Scientist: The target is gluconokinase from Gammaproteobacteria: MTAKQNNAPVWFLFGLSGAGKSYVGDVMSQATGWPVYHADVDITAEMKLALAEARPFTDTMRDAYFAQLLEHIRHRQQTDQPLIVTQGAYKQKHRDFLRQHLPQLTFIWVDAPIELIMQRLKQRGQGIRAASAAALFKDFEPPRDGSFRLVNDGDKSWILEQSQRVIGSLL

The starting design is an 80-residue minibinder: SKQEVEDLLEQLINKEISYEEFESRVNAIVNAGEVSREELEELLEIAKNEFIEYAIQSDDEEIKRGMTGAIALYQKHLAQ

Predicted complex (target, then binder):
Amino acid sequence: MTAKQNNAPVWFLFGLSGAGKSYVGDVMSQATGWPVYHADVDITAEMKLALAEARPFTDTMRDAYFAQLLEHIRHRQQTDQPLIVTQGAYKQKHRDFLRQHLPQLTFIWVDAPIELIMQRLKQRGQGIRAASAAALFKDFEPPRDGSFRLVNDGDKSWILEQSQRVIGSLL
Amino acid sequence: SKQEVEDLLEQLINKEISYEEFESRVNAIVNAGEVSREELEELLEIAKNEFIEYAIQSDDEEIKRGMTGAIALYQKHLAQ
């Protein structure tokens, strides 16, 4: 059974690994009470099988991942409050696909100075290694003008203040 | 050692060595007993997690092919 669409807002946080998308999403969720969905780990069943068999992911499989992401967002949307979603979404074509199918979607680019990103990745001890993440930086397609940008270069109170400004500008 | 294999994967990703050189050196390290089975399982898990991000976010087919090859190589050693 497919959940009915009700135009509930979706706030989609995207950006480089190490920029702090999940952290900002959690801060926003805590401040608003809105649910947050960290989507990076939900690969498709076909991707899980290909990974187990050491087969490459095709462009078709990558597009299918974002189609599944869309369906998961629609399933999680509620009638009375926004949904916060986090995912890297480096490619403009995938961001465009999501915007086309979610009329109340707002993208927030979570950004940070590259030096700070590298420092955070080296200190993390989990997830993608800093050198591996750095090799991906060239694949990030910055958003065109008009995207909201949140610069995650301060402490928790600074991130909360920036989050509240973004929320206030959208309301 | 596990660290040497991690360094070789980093060199492969940065295009400092070819896949053939990566494979040859990893085979030598593993066949010499310089990586335990548990360490090889850890290397495989790291490579899988990193590959997922490359596969979703990157258009660099050389890096993606190299990562797929690394995963296959680690799986082959673990199957023995």
């Amino acid at each position: 059974m497919t959940a009915k669409q009700n135009n509930a807002p979706v706030w989609f946080l995207f950006g480089l690994s190490g920029a702090g998308k999940s952290y900002v999403g959690d801060v926003m969720s805590q401040a608003t009470g809105w649910p947050v969905y960290h989507a990076d780990v939900d690969i498709t069943a076909e991707m899980k099988l290909a990974l187990a068999e050491a087969r490459p992911f095709t462009d078709t499989m990558r597009d299918a991942y974002f189609a599944q992401l869309l369906e998961h967002i629609r399933h999680r949307q509620q009638t009375d409050q926004p949904l916060i979603v986090t995912q890297g979404a480096y490619k403009q074509k995938h961001r465009d696909f999501l915007r086309q199918h979610l009329p109340q979607l707002t993208f927030i680019w979570v950004d940070a100075p590259i030096e700070l990103i590298m420092q955070r990745l080296k200190q993390r001890g989990q997830g993608i290694r800093a050198a591996s993440a750095a090799a991906l930086f060239k694949d990030f397609e910055p958003p065109r003008d008009g995207s909201f940008r949140l610069v995650n270069d301060g402490d928790k109170s600074w991130i909360l203040e920036q989050s509240q400004r973004v929320i206030g500008s959208l309301l | 050692s596990k660290q040497e294999v991690e360094d070789l994967l980093e060199q492969l990703i940065n295009k400092e060595i070819s896949y053939e050189e990566f494979e040859s050196r990893v085979n030598a390290i593993v066949n010499a007993g310089e990586v335990s089975r548990e360490e090889l399982e850890e290397l495989l898990e790291i490579a899988k997690n990193e590959f997922i991000e490359y596969a979703i976010q990157s258009d660099d087919e050389e890096i993606k092919r190299g990562m797929t090859g690394a995963i296959a190589l680690y799986q082959k050693h673990l199957a023995q």

Where do they meet?

Colleague: The binder's third helix lies between two target surfaces, one bearing Leu51, Phe57, Tyr65 and Phe66, the other Ile128, Ser132 and Leu136. The following loop faces the target's charged Arg62, Lys91 and Asp139, while the first and fourth helices touch the edges. All structures here are generated by a model, and all effects on binding are predicted from them rather than measured.

Scientist: What does glutamine in place of the binder's Asp59 do?

Colleague: That variant ranks far worse. This loop position loses salt bridges to target Arg62 and Lys91 and a backbone hydrogen bond to target Asp139, bonding instead to the target's own Asp59. Losing those anchors together may be the cost. The start remains our working design.

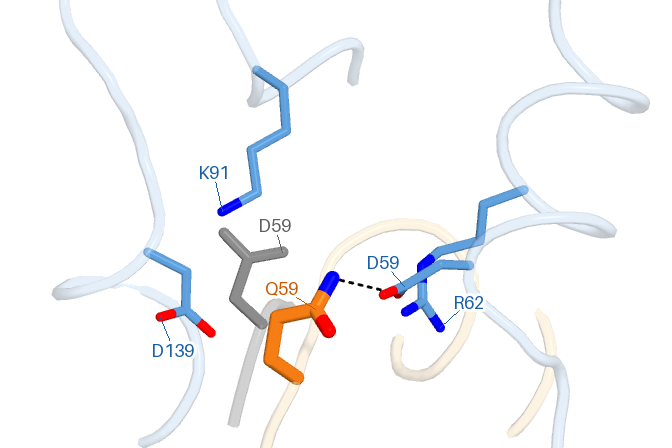
Glutamine (orange) in place of binder Asp59 (gray), with target Asp59, Arg62, Lys91 and Asp139 in blue. Dashes in these pictures mark polar contacts in a single prediction; the text counts only contacts that most of the models share.

Scientist: And glutamine in place of Ile63, in the fourth helix?

Colleague: The ranking hardly moves, so isoleucine stays. It only grazes target Lys138, and glutamine finds no lasting partner, suggesting that the position contributes little.

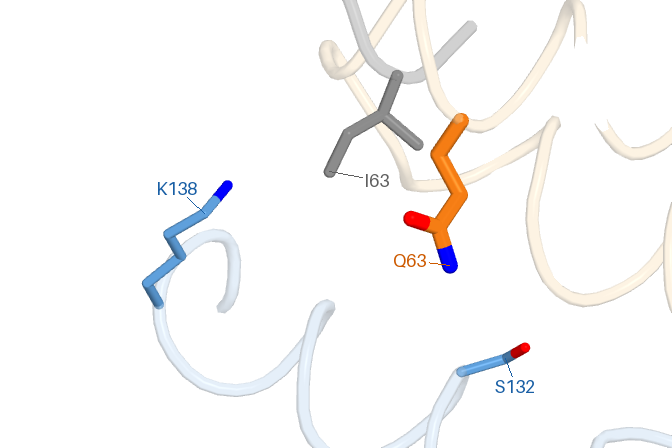
Glutamine in place of binder Ile63, with target Ser132 and Lys138.

Scientist: What about tyrosine in place of Ile56, in the third helix?

Colleague: It is predicted to weaken binding greatly. Isoleucine nestles against target Tyr65 and Phe66, whereas tyrosine lies against target Met47, Phe57 and Arg62. The backbone hydrogen bond to that arginine survives, so the trouble is probably the larger side chain's fit.

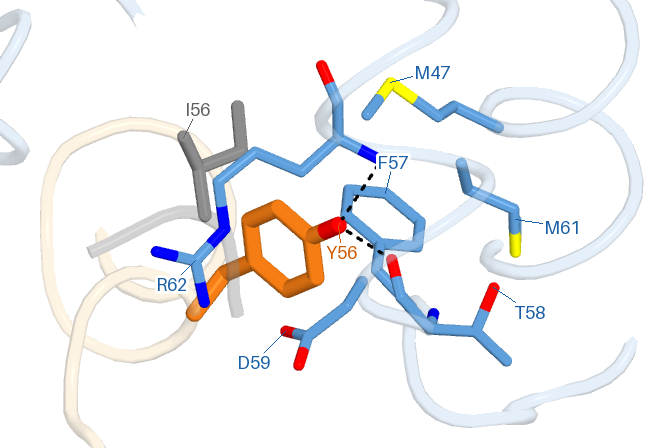
Tyrosine in place of binder Ile56, with the old binder overlaid on the new pose near target Met47, Phe57 and Arg62.

Scientist: How does tryptophan in place of Thr68 fare?

Colleague: It underperforms badly in silico. From the fourth helix, threonine rests on the target loop of Ala54, Arg55 and Pro56. Tryptophan keeps those partners and adds target Leu51 and Phe57, so its contacts alone don't explain the drop. Its bulk may be hard to accommodate.

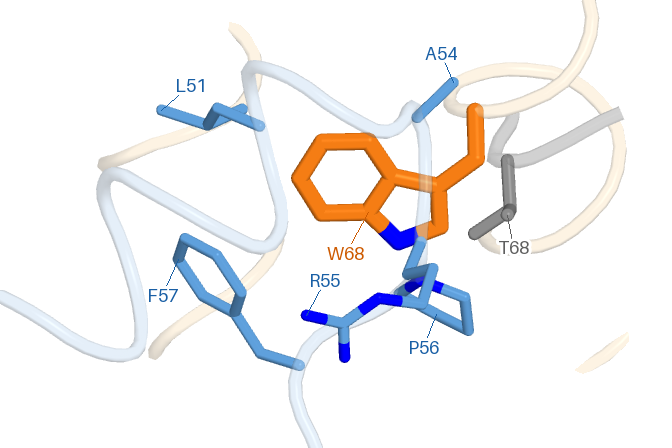
Tryptophan in place of binder Thr68, with target Leu51, Ala54, Arg55, Pro56 and Phe57.

Scientist: What happens with phenylalanine in place of Tyr54?

Colleague: The modelled interaction gets stronger, and this becomes the working design. The ring, on the third helix, still meets target Ser132, Ala135 and Leu136, but the hydrogen bond to that serine's backbone is gone. Burying a hydroxyl means stripping away its water, and on this largely nonpolar patch the bond may not repay that cost.

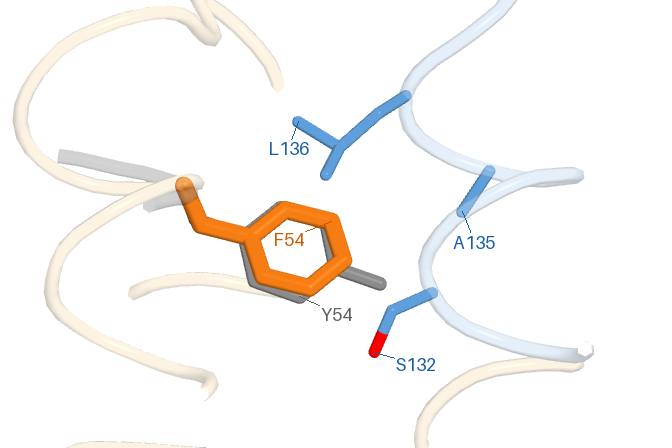
Phenylalanine in place of binder Tyr54, with target Ser132, Ala135 and Leu136.

Scientist: And proline in place of Phe51, on the same helix?

Colleague: It ranks worse than the working design. Both residues touch target Leu51 and Phe57, but proline offers less surface and lacks the amide hydrogen that a helix uses for bonding. Either could account for the decline.

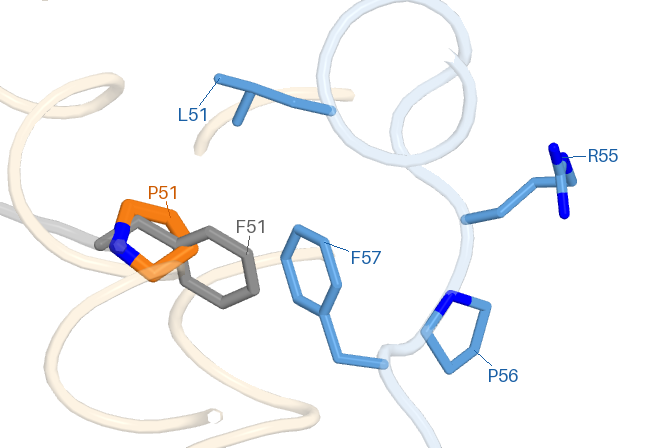
Proline in place of binder Phe51, with target Leu51, Arg55, Pro56 and Phe57.

Scientist: What does glycine in place of Ala55 give?

Colleague: Predicted binding is about the same, and the mutation is not adopted. Alanine's methyl group reaches from the third helix to target Phe57, while glycine only brushes that ring and target Arg62. The methyl seems dispensable here.

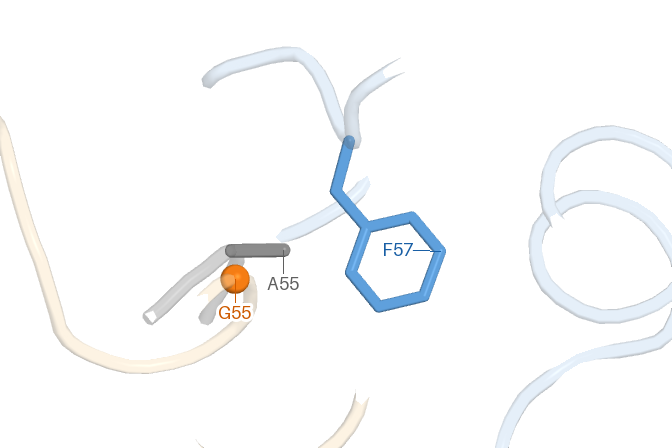
Glycine in place of binder Ala55, with target Phe57.

Scientist: With Phe54 in the binder, what about tyrosine in place of Ile56?

Colleague: Again it ranks far worse. Tyrosine now touches target Asp40, Met47 and Tyr65 and hydrogen-bonds to the aspartate's backbone, but it misses target Phe66. Both tyrosine variants give up that contact, which suggests that the compact, nonpolar isoleucine suits this pocket better.

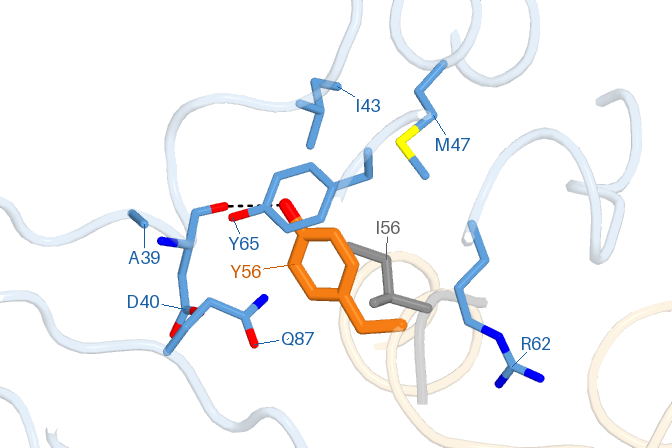
Tyrosine in place of binder Ile56, with target Asp40, Met47, Arg62 and Tyr65.

Scientist: How about serine in place of Asn14, in the first helix?

Colleague: The two designs perform alike in silico. Either small polar residue makes only glancing contact with target Ala131, so there is probably little to gain or lose. Asparagine stays.

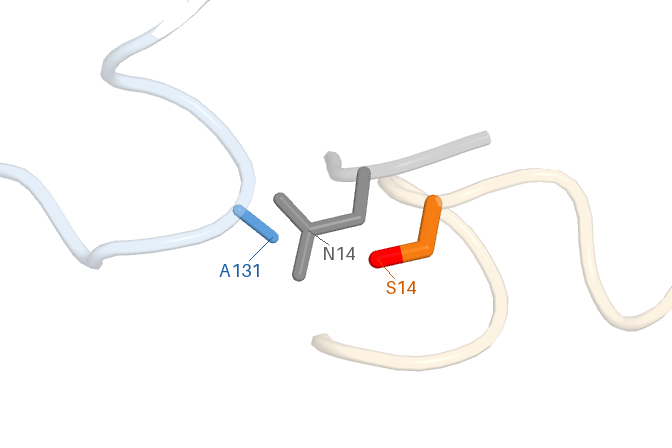
Serine in place of binder Asn14, with target Ala131.

Scientist: And threonine in place of Ile46?

Colleague: The modelled interaction is essentially unchanged, as is the working design. Both residues lean on target Ile128 from the third helix. Threonine branches near the backbone as isoleucine does, which may be enough to preserve the contact.

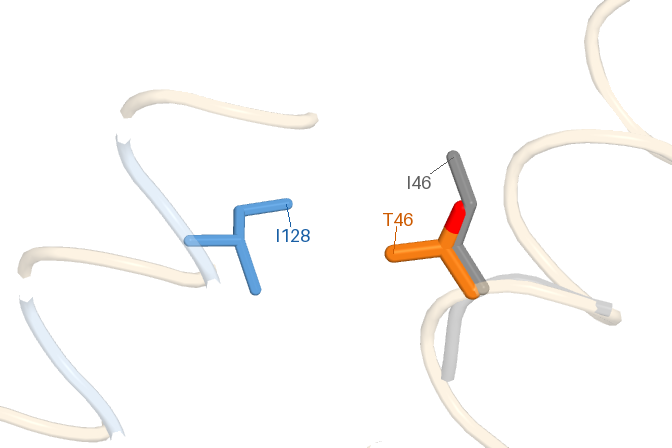
Threonine in place of binder Ile46, with target Ile128.

Scientist: What comes of tyrosine in place of Phe51?

Colleague: This mutation is predicted to strengthen binding, and it joins Phe54 in the working design. The ring keeps target Phe57, trades target Leu51 for Pro56, and gains a hydrogen bond to the backbone of that phenylalanine. A loop can leave backbone groups available, so the benefit plausibly comes from pairing one with the hydroxyl while retaining aromatic packing.

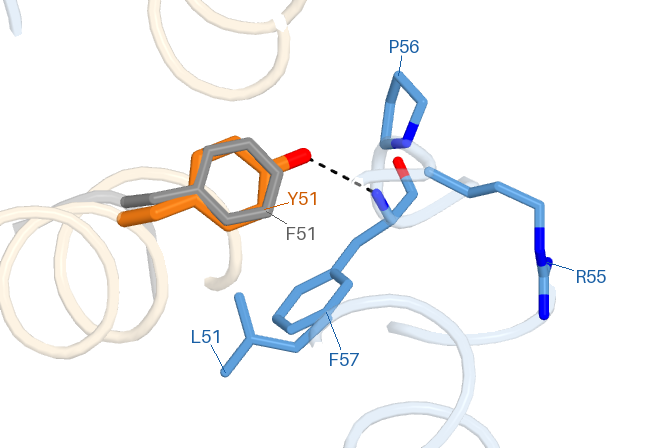
Tyrosine in place of binder Phe51, with target Leu51, Arg55, Pro56 and Phe57.

Scientist: On that background, what does glycine in place of Ala55 give?

Colleague: It outperforms the working design in silico and is carried forward. As before, packing against target Phe57 dwindles to a light touch. Now, though, binder Tyr51 reaches target Leu51, and binder Ile56 gains contact with target Met47 and a backbone hydrogen bond to target Arg62. Only Tyr51 distinguishes this from the earlier glycine variant, so removing the methyl may help the helix settle when that tyrosine is present.

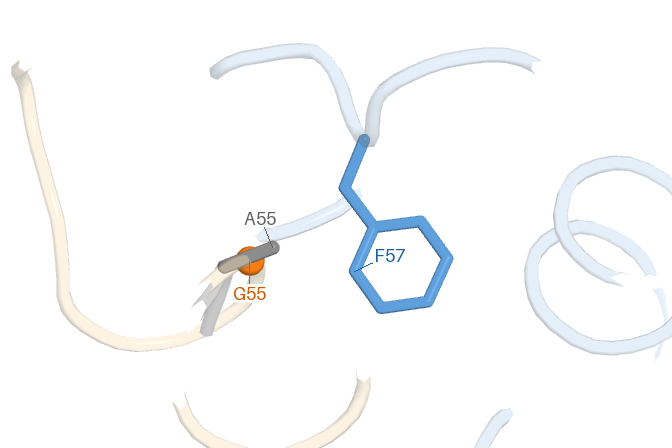
Glycine in place of binder Ala55, beside target Phe57.

Scientist: What about alanine in place of Ile52?

Colleague: It ranks about level, and isoleucine is retained. The shorter side chain largely gives up this third-helix position's packing against target Ile43 and Leu51. Gains elsewhere, including a salt bridge from binder Glu50 to target Arg129, may compensate.

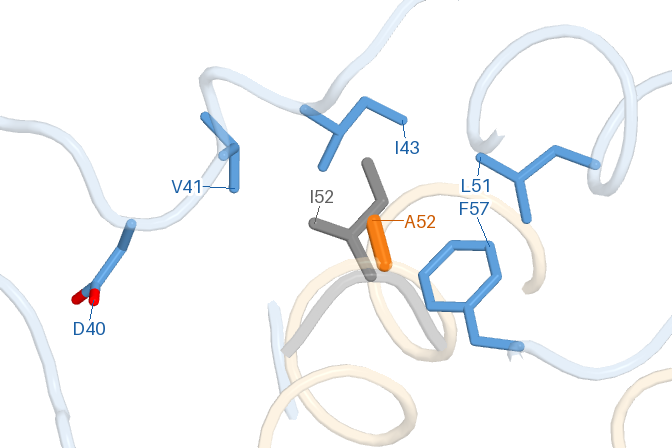
Alanine in place of binder Ile52, with target Ile43, Leu51 and Phe57.

Scientist: And valine in place of Phe54?

Colleague: There is no clear change in predicted binding, so phenylalanine stays. Valine loses target Ala135 but still reaches target Leu136. Taken with the tyrosine comparison, this suggests that nonpolar character matters more here than an aromatic ring.

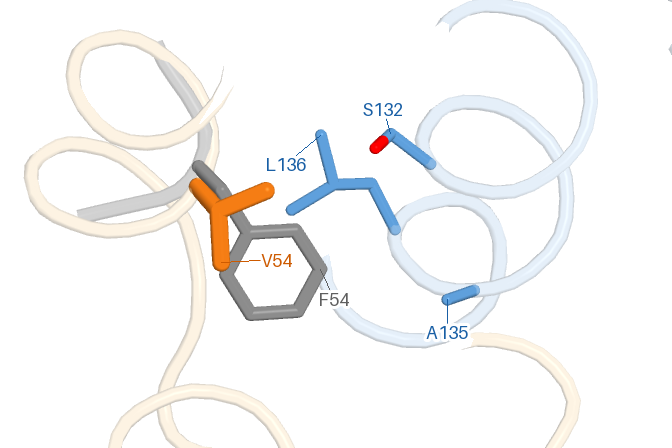
Valine in place of binder Phe54, with target Ser132, Ala135 and Leu136.

Scientist: How does threonine in place of the binder's Asp59 fare?

Colleague: The modelled interaction holds roughly steady, and aspartate is kept. Threonine loses the salt bridges to target Arg62 and Lys91, but removes a negative charge near target Asp59, Asp139 and Glu141. Unlike glutamine, it preserves the backbone hydrogen bond to target Asp139, and it adds a side-chain bond there. That link may matter more than charge, although the two mutations sit in different backgrounds.

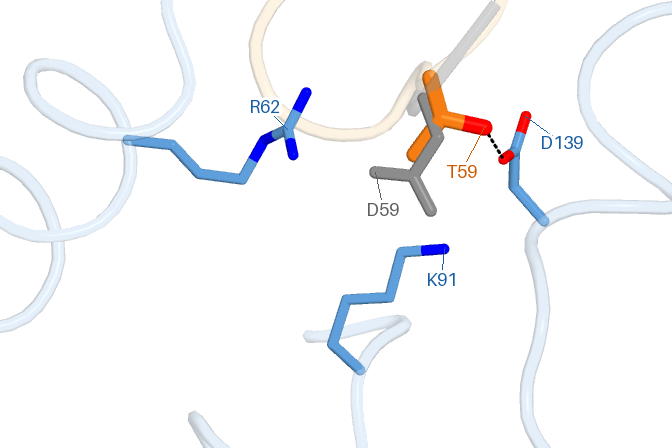
Threonine in place of binder Asp59, with target Arg62, Lys91 and Asp139.

Scientist: What does threonine in place of Lys48 do?

Colleague: It ranks much the same and is left out. Both residues contact target Leu51 from the third helix, presumably through their carbon atoms, so the positive charge appears unnecessary.

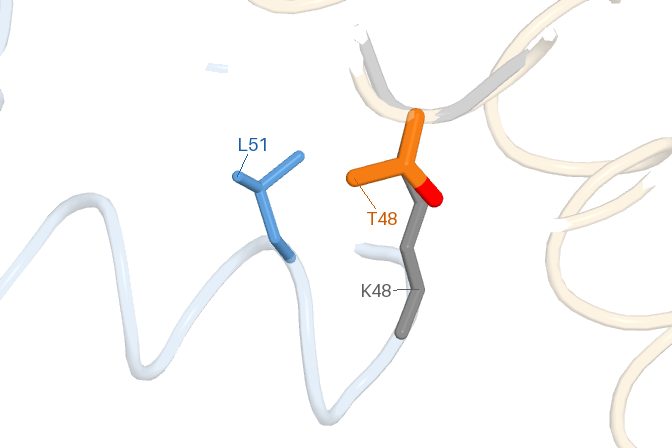
Threonine in place of binder Lys48, with target Leu51.

Scientist: Which design is best overall?

Colleague: The one with tyrosine in place of Phe51, phenylalanine in place of Tyr54 and glycine in place of Ala55. It ranks far better than the start, and its interface is predicted with confidence. Its sequence is: SKQEVEDLLEQLINKEISYEEFESRVNAIVNAGEVSREELEELLEIAKNEYIEFGIQSDDEEIKRGMTGAIALYQKHLAQ

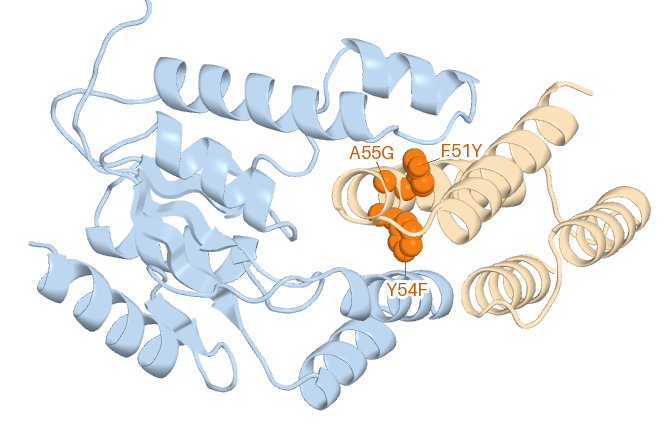
The final complex, with the target pale blue, the binder pale orange and the side chains that differ from the start as orange spheres.

Scientist: So what does this target want from a binder?

Colleague: The predictions favor a closely fitted third helix and following loop. At binder position 51, they prefer tyrosine, which both packs against target Phe57 and bonds to its backbone, and alongside it they prefer glycine at 55. Position 54 does well with a nonpolar side chain against target Leu136, either phenylalanine or valine, and position 56 with isoleucine against target Tyr65 and Phe66. At binder position 59, aspartate or threonine keeps the link to target Asp139. Binder positions 14, 46, 48, 52 and 63 tolerate the single mutations tried.

The predictions disfavor proline at 51, glutamine at 59, and the added bulk of tyrosine at 56 or tryptophan at 68, even where a larger ring touches more of the target.